# Shaping a minibinder for a mycobacterial DUF1876 protein

A tryptophan sits among glycines and valines on the strands of the target, a DUF1876 domain-containing protein from Mycobacterium. A helical minibinder of 74 residues is modelled against this face. All structures and binding outcomes here are computed predictions, and none comes from an experiment.

Target sequence: MTTIPDNIAPVHAPPDAIEVHDWVPRGEGLAVRVFDGTVREAAGFTIQVGGVQHENGTCRRWVGIEAAGRTVGATMEPESIRQLSAALSAAADEIEARR

Starting binder: DRLRRVLERIEGWPELSEEEREDLLREFAEALESASAEEIRRAAKYVASLMGRDGDPSGYWEFRAIIREALRRR

Here is the predicted structure of the unmutated complex.
Amino acid sequence: MTTIPDNIAPVHAPPDAIEVHDWVPRGEGLAVRVFDGTVREAAGFTIQVGGVQHENGTCRRWVGIEAAGRTVGATMEPESIRQLSAALSAAADEIEARR
Amino acid sequence: DRLRRVLERIEGWPELSEEEREDLLREFAEALESASAEEIRRAAKYVASLMGRDGDPSGYWEFRAIIREALRRR
């Protein structure tokens, strides 16, 4: 029987995490913990990167968008974020073309 | 106190209707009005520890938006 050291190296925080929360058990899955990544502010919106980390170290990440103390877009995947960005840019272009 | 009572109700978040969730979020925001910054930070850690169990941060993020606004006003 191979003996594992008493202080097994902990699962390292995600490298992009600014804050990591406590591990919580899941029913039939690995425990998970929420982490908060970078925050950006623009035009009255708060753009938060964050996600969950599993006990095996793997992560899932999303973007959340907040305005005036409320979530206005939650758990956005990168593809959705890029679509929103393109739509906003197009709208701005339309307005400027009419100046 | 108000904050503690609201936090106790958060455990049932997945079973709440949309209207019940809105009511709970409103009550949470109200409870934070009289809470110290330290109490607010402790509440944030508690909510994150409860809402992460589904492997999806969306519930936690609803509360975090309220927490961020409350701390901004300090």

Each step makes one change to the baseline, meaning the best binder so far.

## Helix 4 and the target's strands

What happens with S58A, which removes a hydroxyl early in binder helix 4?

Result: S58A comes out behind in the prediction and is dropped. Serine only grazes target T75, and alanine similarly brushes target A74 and T75. Elsewhere, binder R64 loses its salt bridge to target E66. A polar side chain may suit this edge better, though such faint contacts explain little.

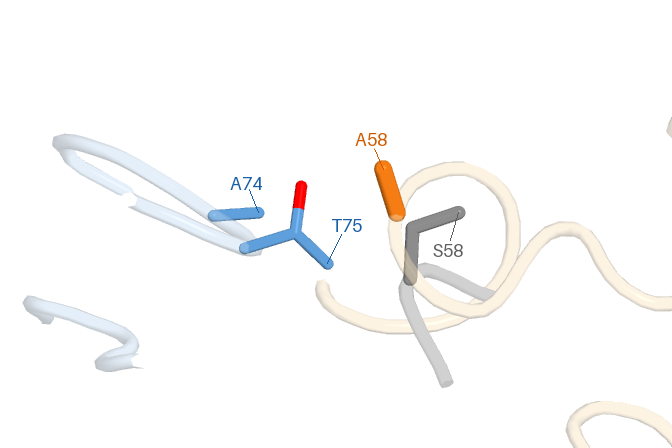
S58A beside target A74 and T75, with the old side chain in gray, the new one in orange and target residues in blue. Throughout, dashed lines are the polar contacts of just the one model drawn; only those that persist from model to model count as bonds in the text.

How does R68I fare, farther along the same helix?

Result: It underperforms by a wide margin in silico, so R68 stays. The arginine lies against target T46, hydrogen-bonds to target Q48 and forms a salt bridge with target E66. The isoleucine variant cannot be placed reliably on the target, plausibly because a short, nonpolar side chain supplies neither polar link.

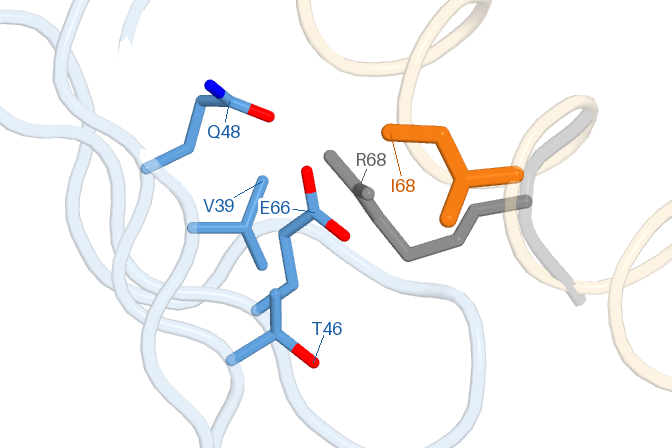
R68I laid onto the earlier design's pose, with target V39, T46, Q48 and E66.

What does W61F, a smaller aromatic ring in helix 4, do?

Result: W61F comes out ahead in the prediction and becomes the baseline. Tryptophan rests on target G50, W62, V63, G64 and T75, and phenylalanine keeps all of these while adding target Q48. Glycines leave a strand's backbone exposed, and the smaller ring may settle onto that floor more easily. The gain comes even though binder R64 loses its salt bridge to target E66.

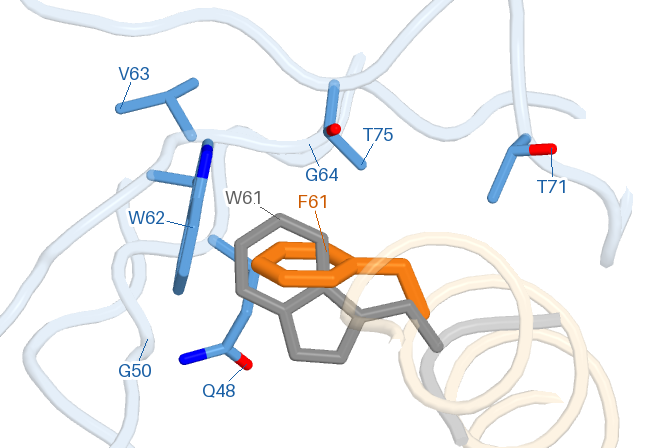
W61F among target Q48, G50, W62, V63, G64 and T75.

What follows from reversing a charge with R68E?

Result: The variant falls far behind in the prediction and is discarded. Where arginine engages target T46, Q48 and E66, glutamate yields no dependable bound arrangement. Its negative charge would probably be repelled by target E66.

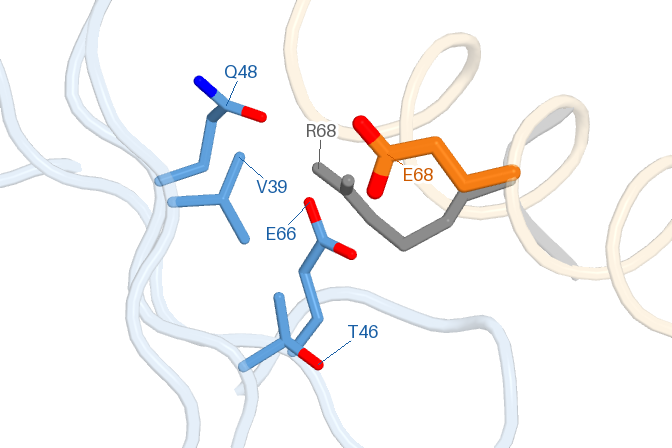
R68E laid onto the earlier design's pose, near target V39, T46, Q48 and E66.

And R64Q, one helical turn earlier?

Result: R64Q underperforms heavily in silico, leaving the baseline as it is. Arginine lies against target D36 and Q48 and forms a salt bridge with the aspartate. Glutamine still touches target Q48 and hydrogen-bonds to D36, which suggests that a neutral hydrogen bond is a poor substitute for the charge pair.

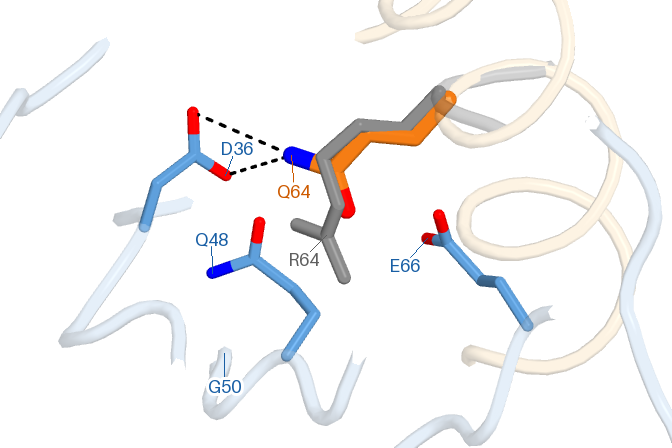
R64Q with target D36, Q48, G50 and E66.

How does R64K, with a different positive side chain, compare?

Result: Lysine comes out behind the baseline in the prediction, so arginine remains. It preserves the salt bridge to target D36 but gives up the contact with target Q48. Keeping the charge may explain why the setback is smaller than with glutamine, while arginine's broad, flat tip seems to fit best.

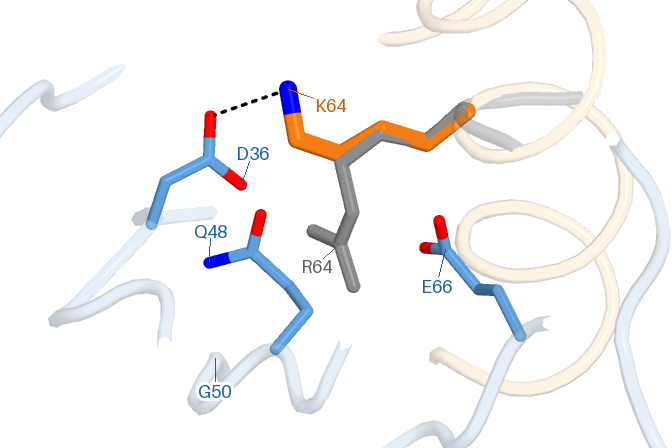
R64K with target D36, Q48, G50 and E66.

## Helices 3 and 4 along the strands and loops

What is the effect of K45L in binder helix 3?

Result: In silico it underperforms severely and is not kept. Lysine has no persistent contact with the target, yet the leucine variant has no trustworthy placement. The contacts do not explain this, although a lost positive charge could matter near an acidic surface.

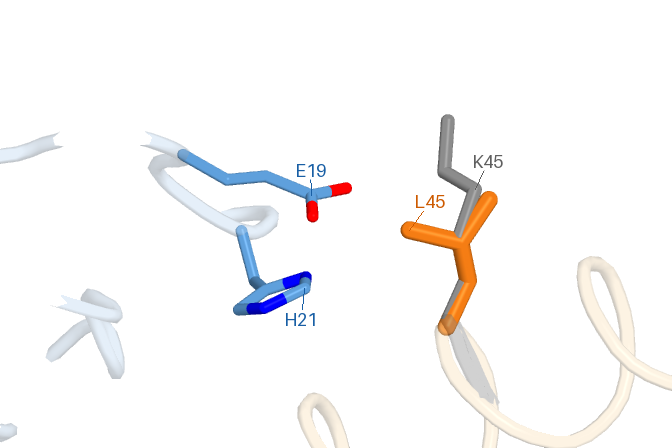
K45L laid onto the earlier design's pose, with target E19 and H21.

Where does I66T, a smaller and more polar residue in helix 4, leave the design?

Result: Far behind in the prediction, so I66 is retained. Isoleucine leans on target R70, whereas threonine merely skims target G69. Binder F61 also shifts, leaving target Q48, G50 and V63 for A74, while binder R64 regains its salt bridge to target E66. The isoleucine may help hold the helix so that F61 stays seated.

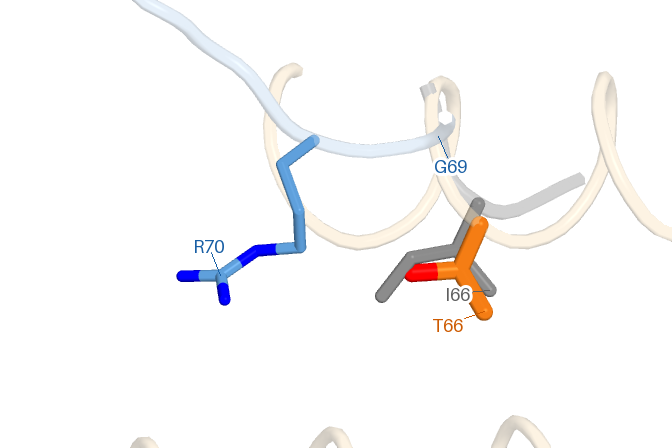
I66T beside target G69 and R70.

What about an aromatic side chain, with R68Y?

Result: This change greatly underperforms the baseline in silico and is set aside. Arginine's links to target T46, Q48 and E66 give way to a complex too uncertain to interpret. With nonpolar, acidic and aromatic replacements all faring poorly, the position appears to need reach and positive charge.

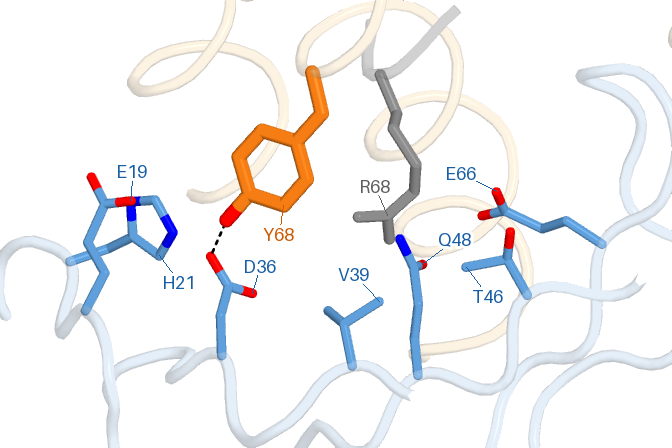
R68Y with surrounding target residues, including V39, T46, Q48 and E66.

How does the design respond to E62S in helix 4?

Result: It comes out a long way behind in the prediction, and E62 stays. Glutamate both hydrogen-bonds to target T71 and lies against it, while serine hardly reaches it. The shorter, uncharged side chain probably lets go of this target loop.

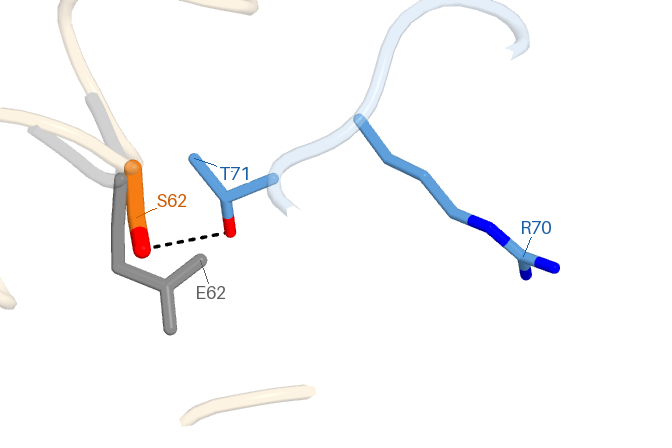
E62S near target R70 and T71.

What does R53V do in helix 3?

Result: R53V underperforms sharply in silico and is rejected. Arginine touches target V24 and makes a backbone hydrogen bond with target R26, whereas valine meets target V34 and V52. Binder D54 gains a backbone hydrogen bond with target R60, and binder F61 loses target Q48. The binder seems to shift, and the new contacts apparently do not make up for the old.

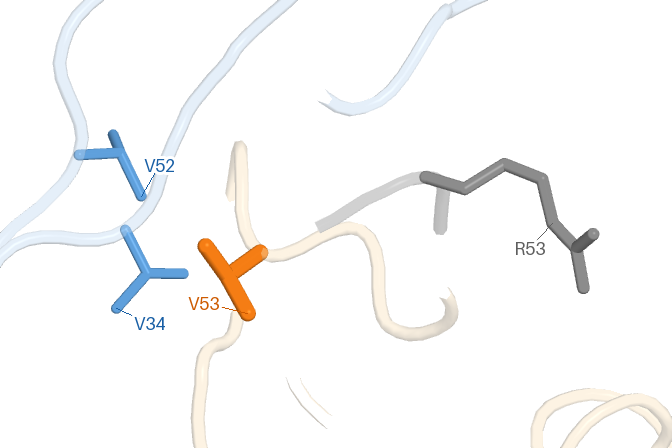
R53V with target V34 and V52, the old binder laid onto the new pose.

What comes of P57M, near the start of helix 4?

Result: P57M outperforms the baseline in silico and is carried forward with W61F. Proline touches only target W62. Methionine keeps that contact and extends to target V34, G51 and V52, so its flexible, nonpolar chain likely covers a hydrophobic patch beyond proline's reach. Binder R68 also picks up target V39, while binder R53 loses its backbone hydrogen bond with target R26 and binder R64 loses touch with target Q48.

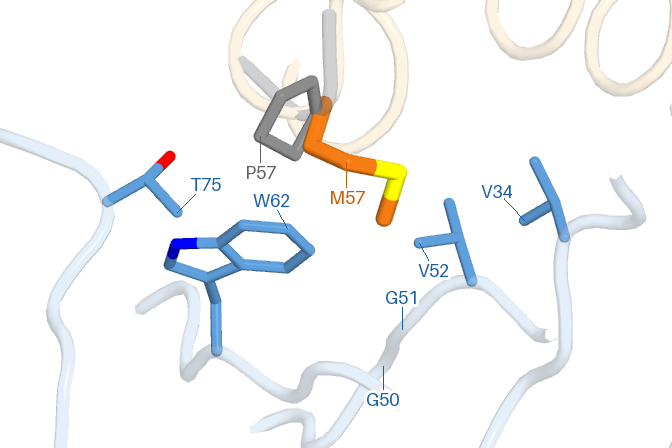
P57M among target V34, G51, V52 and W62.

## Helices 2 and 4 and the target's R70 loop

What difference does trimming a helix 4 side chain with I67V make?

Result: The two designs come out about level in the prediction, and the baseline keeps I67. Neither side chain is in regular contact with the target, which may be why this conservative change is tolerated.

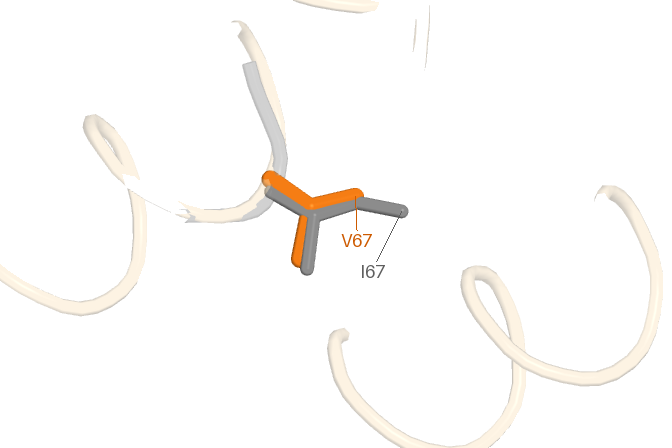
I67V, with no target residue close enough to be drawn.

How does an amide do early in helix 4, with S58N?

Result: S58N roughly ties with the baseline in silico and is not adopted. Serine scarcely meets target T75, while asparagine hydrogen-bonds to both its backbone and its side chain. Such bonds may simply replace bonds to water. Taken with alanine's setback, this suggests that a small polar residue is enough here.

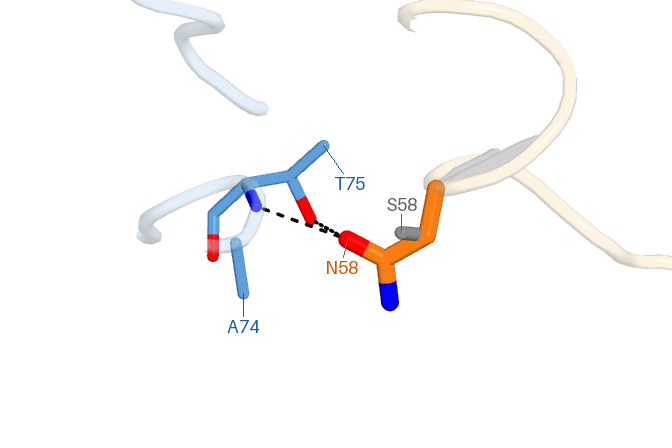
S58N beside target A74 and T75.

What happens when R26E reverses a charge in binder helix 2?

Result: The prediction is essentially unchanged, so the binder keeps R26. The arginine has no lasting target contact, and glutamate forms a salt bridge with target R70. That residue already pairs with binder E22 and E62 in the baseline, so another acidic partner may add little.

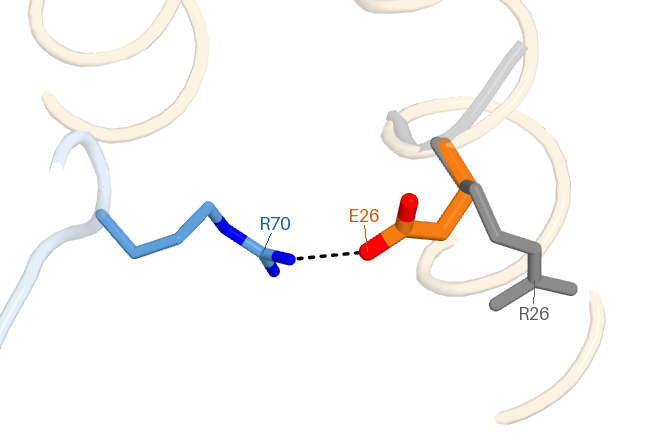
Binder change R26E with target R70.

How does A65R, a much longer side chain in helix 4, turn out?

Result: It comes out behind in the prediction, and A65 stays. Alanine fits against target E66 and R70. Arginine keeps those contacts, adds target G69 and hydrogen-bonds to that residue's backbone and to target T71, while binder R64 gains a salt bridge to target E19. However, binder E62 loses its salt bridge to target R70, and binder R68 comes away from target V39 and T46. The bulky residue appears to make its contacts at its neighbours' expense.

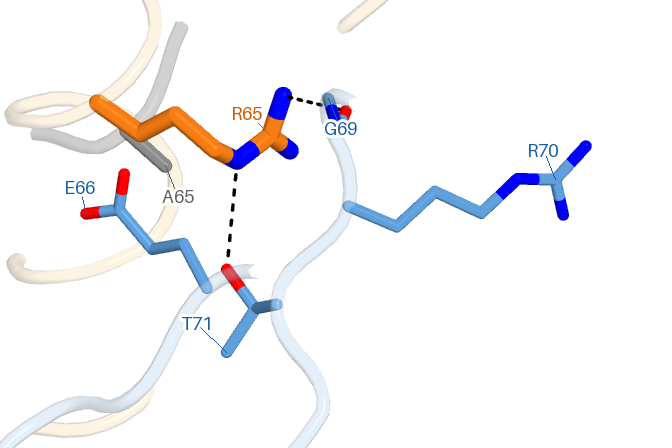
A65R among target E66, G69, R70 and T71.

## The interface as a whole

The best design overall is P57M/W61F. It comes out far ahead of the starting binder in the prediction, and its interface is modelled with confidence.

Final binder: DRLRRVLERIEGWPELSEEEREDLLREFAEALESASAEEIRRAAKYVASLMGRDGDMSGYFEFRAIIREALRRR

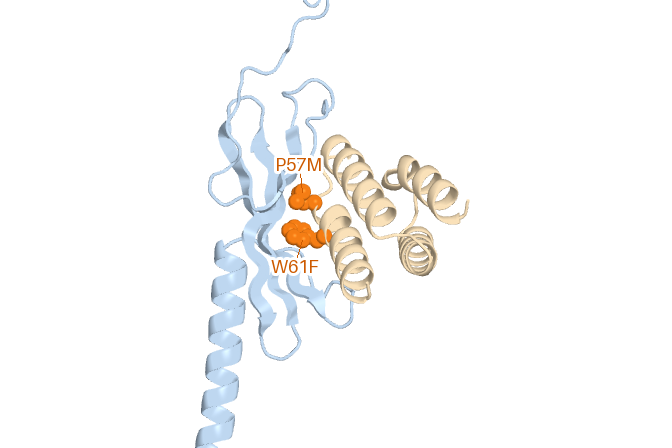
The whole final complex, with the target in pale blue, the binder in pale orange and the P57M/W61F side chains as orange spheres.

The predictions favor a binder that lays helix 4 across the target's strands with a nonpolar centre. Binder M57 supplies a flexible hydrophobic chain for target V34, V52 and W62, and binder F61 a compact aromatic ring over target G50 and G64. Binder Y60 hydrogen-bonds to target H21 and D36, though no step tests it.

Beside that centre, the predictions favor arginine at binder positions 64 and 68, paired with target D36 and E66 respectively. At the target's R70 and T71 loop they prefer a glutamate at binder position 62, a small residue at 65 and a hydrophobic one at 66. A small polar residue suits binder position 58.

They weigh against replacing either of those arginines, shortening binder E62 or I66, crowding position 65, or making binder K45 or R53 nonpolar. Extra hydrogen bonds and salt bridges at the rim do not by themselves improve predicted binding.